The target was an RNA 2',3'-cyclic phosphodiesterase from Kiritimatiellales, possibly a single domain of the full protein. The binder was a 122-residue nanobody.

Target sequence: METIRAFIAVDIGDELRAHLDGLQRRLKKVHADVRWVKPPDMHLTLAFLGALPVEQITPLQVLLDGGLQQIGPFELTAAGTGYYGRRGQPRTIWAGVEDCPPLKALQQRIAELLEAGGIEFDRKPFSPHLTLGRVKGRNHTESLLGKLEKYKAVELGRARITTVELIQSLLKPHGVEYGVLHRVALCTGNA

Starting nanobody: QVQLVESGGGVVQAGGSLRLSCAASGSIEGAILLAWYRQAPGNVRRLVAAIIPKTNKANYEDSVRGRFTISRDNAENTVSLQMNSLKPEDTAIYYCNVLQLNPSKGRIEGSWGQGTQVTVSS

A model of the two together, with the target as the first chain:
Amino acid sequence: METIRAFIAVDIGDELRAHLDGLQRRLKKVHADVRWVKPPDMHLTLAFLGALPVEQITPLQVLLDGGLQQIGPFELTAAGTGYYGRRGQPRTIWAGVEDCPPLKALQQRIAELLEAGGIEFDRKPFSPHLTLGRVKGRNHTESLLGKLEKYKAVELGRARITTVELIQSLLKPHGVEYGVLHRVALCTGNA
Amino acid sequence: QVQLVESGGGVVQAGGSLRLSCAASGSIEGAILLAWYRQAPGNVRRLVAAIIPKTNKANYEDSVRGRFTISRDNAENTVSLQMNSLKPEDTAIYYCNVLQLNPSKGRIEGSWGQGTQVTVSS
């Protein structure tokens, strides 16, 4: 069975990417062993599909086109920094997202569409975040954590969310590349 | 949850035509998506055609584009698939699928019919 590695995300736009790029530059001054996410590759994942059978790509595109028709654009605010990993041993550095009911509703709608279409996805509770980098070693980790603490309660930027994307990730010798397989524009819904 | 009953399947010679019909037990006017899938023996169920009621936009699998037409009739609560220029590789069980918002639960739910057999002879 031929598969692709895929996920569904919102496009956070160039303005928020620029703010997060600025944050990354400040964090890079610590010189920790981090592979930083390039700003064009930054995304807010709604659903991880893992190994998606290629015969499910078109049905998924159609489900998204139909199922998102009445969902309009909304704003979200990125705020706070944190990490995933053991205490003092970060593996993933991220920017958080302030409580955003429209984003949660969008994610729930996508999960419902995937279930109705019989498409498998990771069902872990939704915890929205924006990955900034992945830690590769232990150099200057304490300084990195200190810098992250400085921003733990700081607004990092805002985005107007207008697009949901189906994204393929391709493992290459030089890292992961991303290709957008499908875009759904969130319509301007009048009440 | 609406109940769906497909009809119009049968045996036809290559080059012939069939019209599949799917009758819904309730209104399909507010549906999110109306679709036809097919499943050949030993294969997974695959999308053939879909229509988004709000925009009337249709999408087709590449192998049927130009030969098949999906349509709906809101007054009769039916979804149809006109199949022209049929080929042996179109032989499959065809399933109607309707996605709707369940107003009681606020969730999207899918309904499937039992399927109708289409057999295309050489």

The site lay mainly on two helical stretches of the target. One ran from E55 to G67 and included P59, V62, L63, D65 and G66, with Q69 in the loop beyond. The other included R109, E112, L113 and A116. Residues are numbered sequentially along each chain, not by an antibody scheme.

Every structure and every shift in binding described here came from prediction, not experiment. Each variant was built on the best design so far, called the template, and compared with it.

## Variant 1: position 32

Changing I to Q at position 32, in CDR1, made the modelled interaction much weaker. The isoleucine had rested against the target's G66, and with glutamine no reliable bound arrangement emerged. Glycine has no side chain, so it leaves a flat patch of helix that a nonpolar group can cover. A polar amide probably suited that patch poorly. The starting design remained the template.

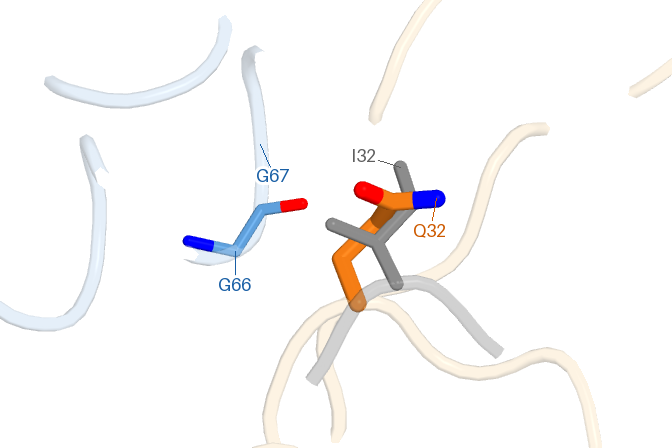
The change from I to Q at binder position 32 beside target G66 and G67, with the old side chain in gray, the new one in orange and the target's residues in blue. Here and below, any dashes link polar atoms that lie close in one sampled model; the text follows the consensus of the predictions, so the two can differ.

## Variant 2: position 52

With I to K at position 52, in CDR2, computed binding fell sharply. I52 had lain against the target's D65 and G66. Lysine might seem a natural partner for the aspartate, but the complex could no longer be modelled with confidence. The isoleucine may have been valuable as a compact nonpolar cover for the helix, a role that a long, charged side chain fills badly. The change was dropped.

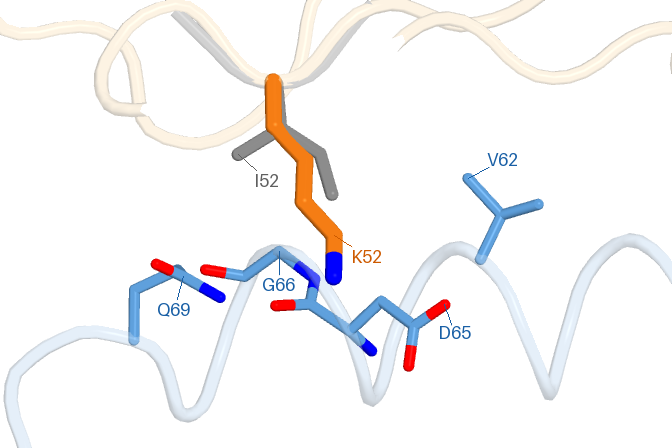
The change from I to K at binder position 52, laid onto the earlier design's pose, with target V62, D65, G66 and Q69.

## Variant 3: position 33

The change from L to V at position 33, in CDR1, strengthened the modelled interaction. Leucine had touched the target's V62 and L63, whereas valine kept only V62. Meanwhile the binder's A50 came into contact with V62, so the nanobody may have settled a little differently on the helix. This variant became the template.

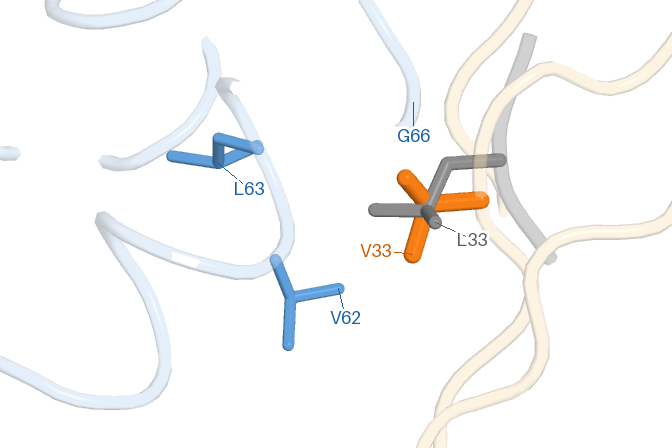
The change from L to V at binder position 33, with target V62, L63 and G66.

## Variant 4: position 52

Computed binding went down steeply with I to Q at position 52. The isoleucine's packing on target D65 and G66 again gave way to a complex with no dependable placement. Glutamine is uncharged, so lysine's charge was unlikely to be the whole problem earlier. Both substitutes are flexible and polar at the tip, unlike the branched hydrocarbon they replaced. The template kept I52.

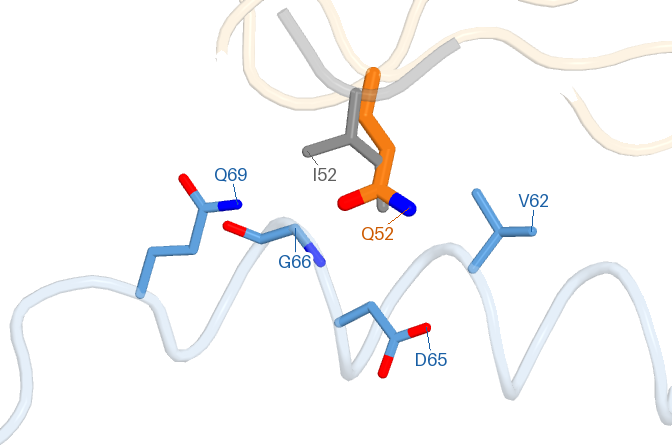
The change from I to Q at binder position 52, with target V62, D65, G66 and Q69.

## Variant 5: position 110

G to T at position 110, in CDR3, raised computed binding. Glycine and threonine both only grazed the target's A116, so the contacts did not explain the gain. Threonine restricts the backbone more than glycine and may have steadied the loop. T110 joined V33 in the template.

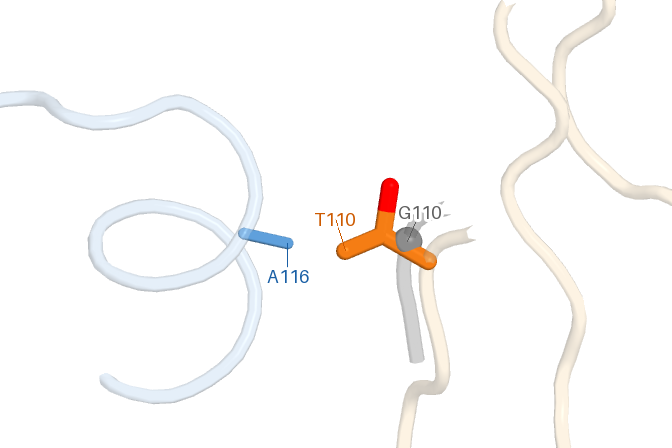
The change from G to T at binder position 110, with target A116.

## Variant 6: positions 54 and 99

This variant combined K to S at position 54, in CDR2, with L to I at position 99, in CDR3, and the modelled interaction became much stronger. Lysine had leaned on the target's Q69, which serine hardly reached. Leucine had only brushed target L63, L113 and A116, whereas isoleucine packed against L63 and A116.

Elsewhere, binder I32 gained contact with target L113, V33 with L63, and I52 with V62, while binder I108 lost its contact with R109. The pattern suggested a closer fit across the nonpolar surface shared by the two helices. Isoleucine branches nearer the backbone than leucine, which may have suited that surface, but the gain could not be assigned to either change alone. Both were carried forward.

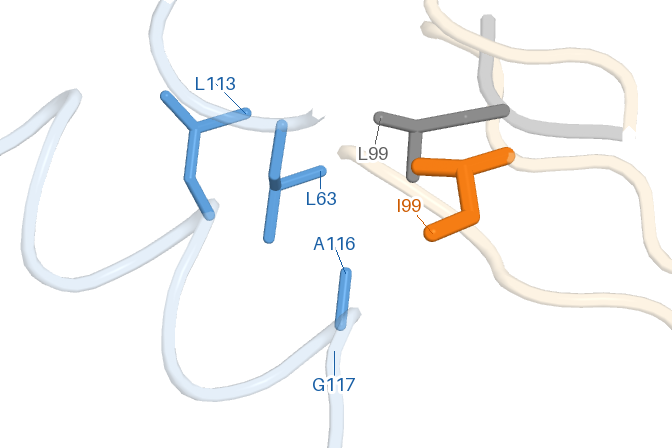
The change from L to I at binder position 99, with target L63, L113, A116 and G117.

## Variant 7: position 32

I to F at position 32 left computed binding about level. The ring preserved the isoleucine's contacts with target G66 and L113 and also reached G67. Alongside the glutamine result, this suggested that nonpolar character mattered more here than exact size. With no clear gain, the template retained I32.

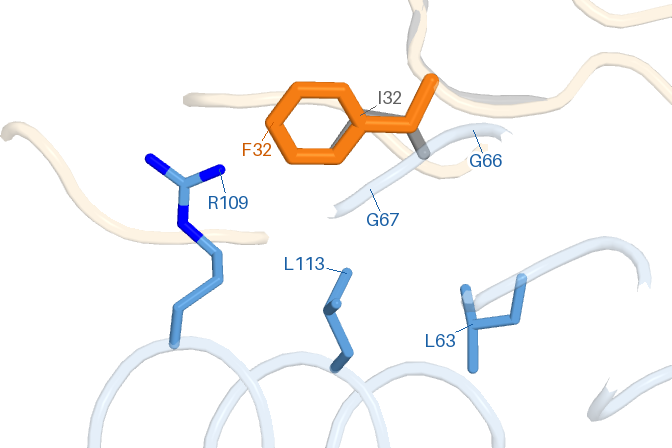
The change from I to F at binder position 32, with target L63, G66, G67, R109 and L113.

## Variant 8: positions 59 and 99

Pairing N to I at position 59, in CDR2, with I to L at position 99 weakened the modelled interaction greatly. Position 59 touched the target's V62 with either side chain. Leucine at 99 held on to target L63 but lost A116. Binder S54 moved against Q69, while the contacts of binder I32 with L113, V33 with L63, and I52 with V62 all disappeared.

These were the contacts that had arrived with I99, which pointed toward that position, although a cost from I59 could not be excluded. Neither change was kept.

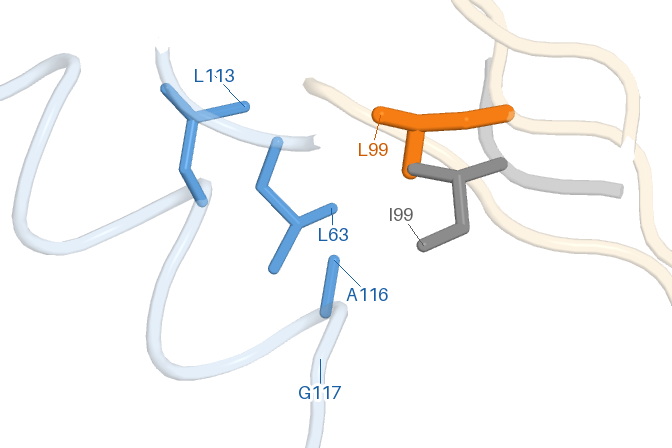
The change from I to L at binder position 99, with target L63, L113, A116 and G117.

## Variant 9: position 99

The modelled interaction got weaker with I to M at position 99. Methionine still met the target's L63 and A116, but binder I32 parted from L113, and V33 from L63. Since this change was made alone, it showed that a nonpolar residue touching the same partners was not enough. Isoleucine's shape probably let its neighbours seat properly, and it stayed in the template.

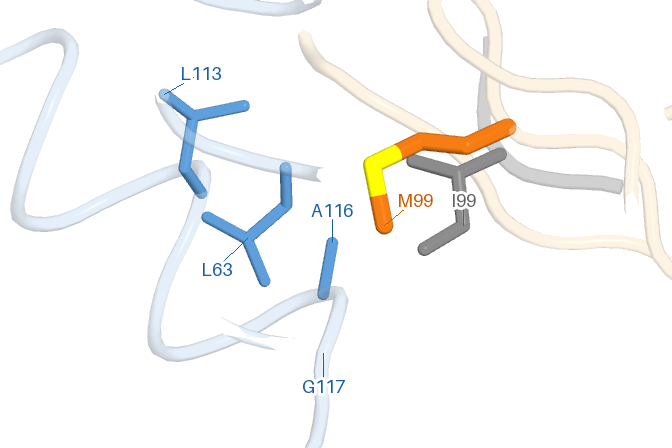
The change from I to M at binder position 99, with target L63, L113, A116 and G117.

## Variant 10: position 52

A large drop in computed binding followed I to F at position 52. Like isoleucine, phenylalanine lay against target V62, D65 and G66, and binder S54 gained a hydrogen bond to Q69. However, binder I32 lost L113 and V33 lost L63. The ring may have propped the nanobody away from the helices. With lysine and glutamine also disfavored, the position appeared to need both nonpolar character and a compact shape. The template was unchanged.

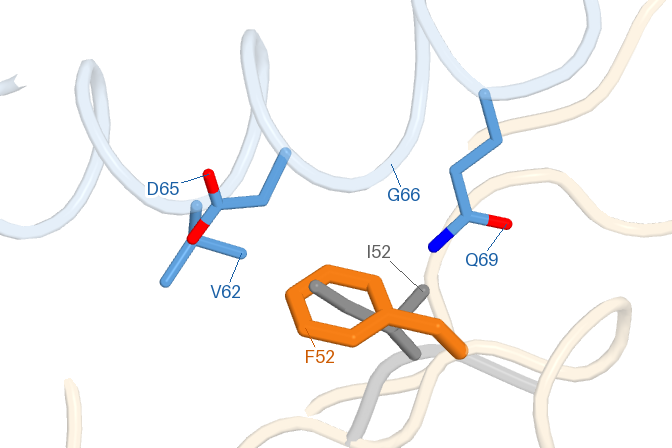
The change from I to F at binder position 52, with target V62, D65, G66 and Q69.

## Variant 11: position 55

T to N at position 55, in CDR2, made little difference to the modelled interaction. Both side chains only skimmed the target's Q69. Binder S54 formed a hydrogen bond to Q69 and T110 closed onto A116, without evident benefit. Hydrogen bonds at an exposed edge often add little because water competes for them. T55 was retained.

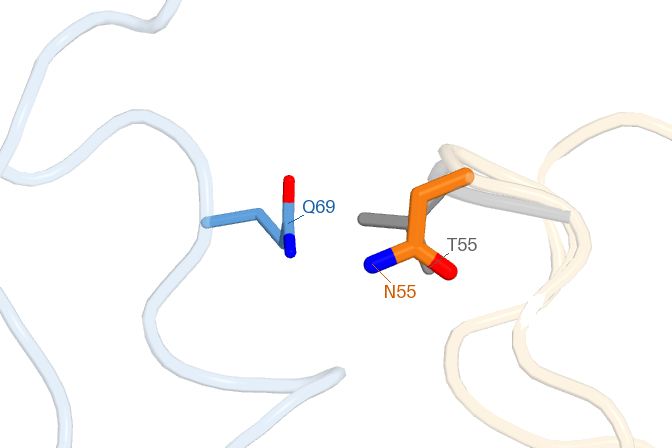
The change from T to N at binder position 55, with target Q69.

## Variant 12: position 54

Computed binding held steady with S to V at position 54. Valine packed against the target's Q69, where serine had made only a glancing contact, and binder T110 rested more fully on A116. Covering a flexible, polar loop residue apparently offered little, and the change was not adopted.

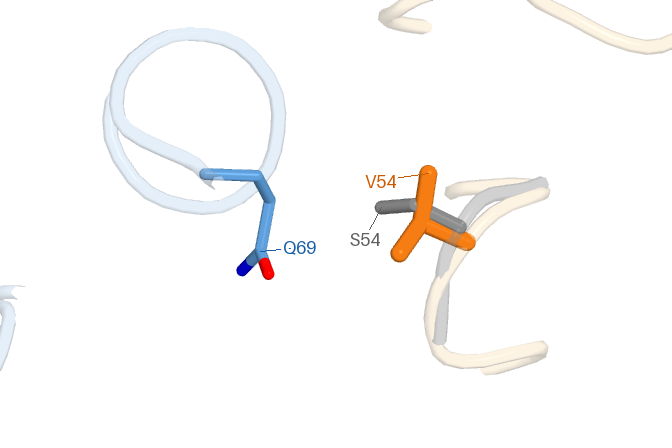
The change from S to V at binder position 54, with target Q69.

## Variant 13: position 54

With S to A at position 54, the modelled interaction was essentially unchanged. Alanine also sat closer against the target's Q69 than serine had. The similar results for serine, alanine and valine implied that neither the hydroxyl nor the extra packing was decisive. The template kept S54.

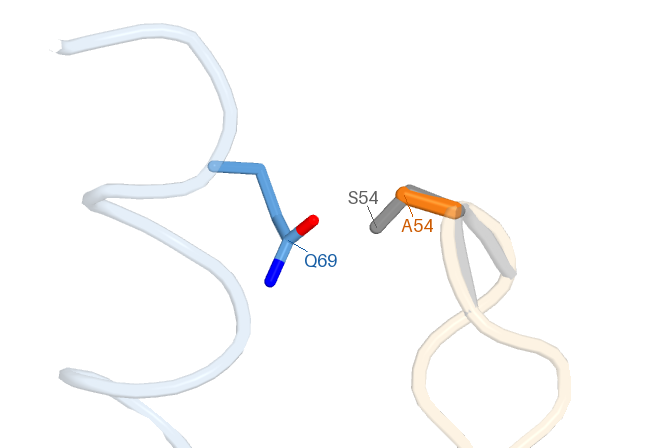
The change from S to A at binder position 54, with target Q69.

## Variant 14: position 108

Computed binding went down with I to W at position 108, in CDR3. Isoleucine had packed on the target's E112, L113 and A116. Tryptophan kept E112 and L113 but exchanged A116 for R109, and once more binder I32 lost L113 and V33 lost L63. The bulky ring probably disturbed the fit of the neighbouring loop. I108 stayed.

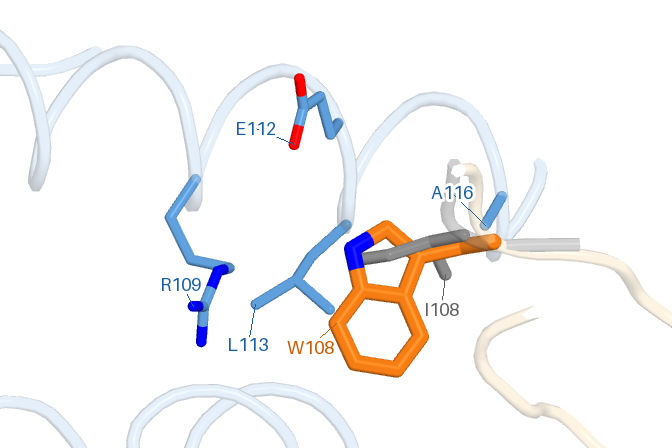
The change from I to W at binder position 108, with target R109, E112, L113 and A116.

## Variant 15: position 33

V to M at position 33 neither raised nor lowered computed binding appreciably. Methionine touched target V62 and L63 as valine had, while binder I32 gained G67 and I108 lost A116. Because a longer side chain was tolerated, valine's earlier advantage over leucine was probably not simply a matter of size, though the template had changed in between. V33 was retained.

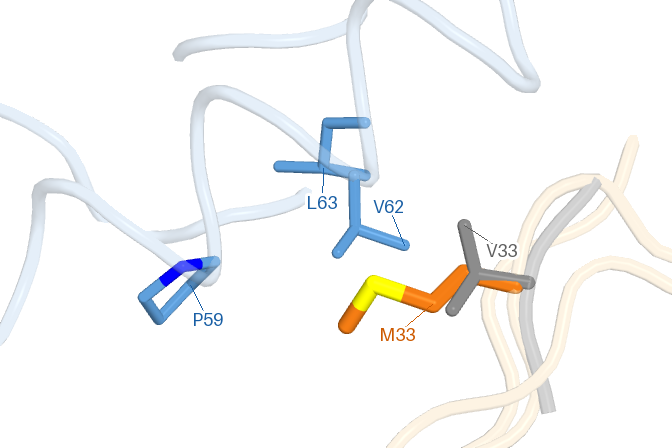
The change from V to M at binder position 33, with target P59, V62 and L63.

## The resulting design

The best design overall was variant 6, which carried V33, S54, I99 and T110. Its predicted binding was much stronger than that of the starting nanobody, and its interface was modelled with confidence.

Final nanobody: QVQLVESGGGVVQAGGSLRLSCAASGSIEGAIVLAWYRQAPGNVRRLVAAIIPSTNKANYEDSVRGRFTISRDNAENTVSLQMNSLKPEDTAIYYCNVIQLNPSKGRIETSWGQGTQVTVSS

In the final model, the side chains of binder I32, V33, I52, I99 and I108 spanned the two helices. Binder A50 and N59 also met target V62, and T110 made a hydrogen bond to the backbone of A116. From the framework, V44 rested on target E55, and L47 on T58 and P59.

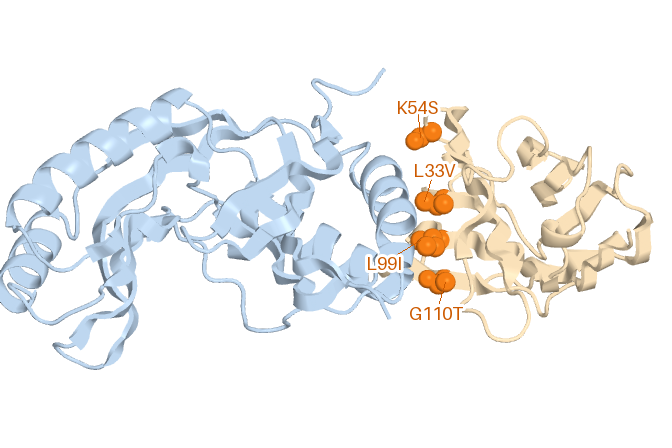
The whole final complex, with the target in pale blue, the binder in pale orange and the side chains that differ from the start as orange spheres.

## What the target wanted

The predictions favored closely fitted nonpolar side chains over target V62, L63, G66, L113 and A116. Isoleucine was preferred at binder position 52, on the first helix, at 99, between the helices, and at 108, on the second. Position 32 accepted isoleucine or phenylalanine, and position 33 valine or methionine. Threonine was favored over glycine at 110. Near the target's Q69, serine, alanine and valine served equally at binder position 54, as did threonine and asparagine at 55.

The predictions argued against glutamine at 32, polar or aromatic replacements at 52, methionine at 99 and tryptophan at 108. Leucine at 99 was suspect, though never tested alone. Once binder I32 had reached L113 and V33 had reached L63, every variant that lost those contacts was predicted to bind more weakly, so preserving that shared fit appeared to matter more than adding contacts at the rim.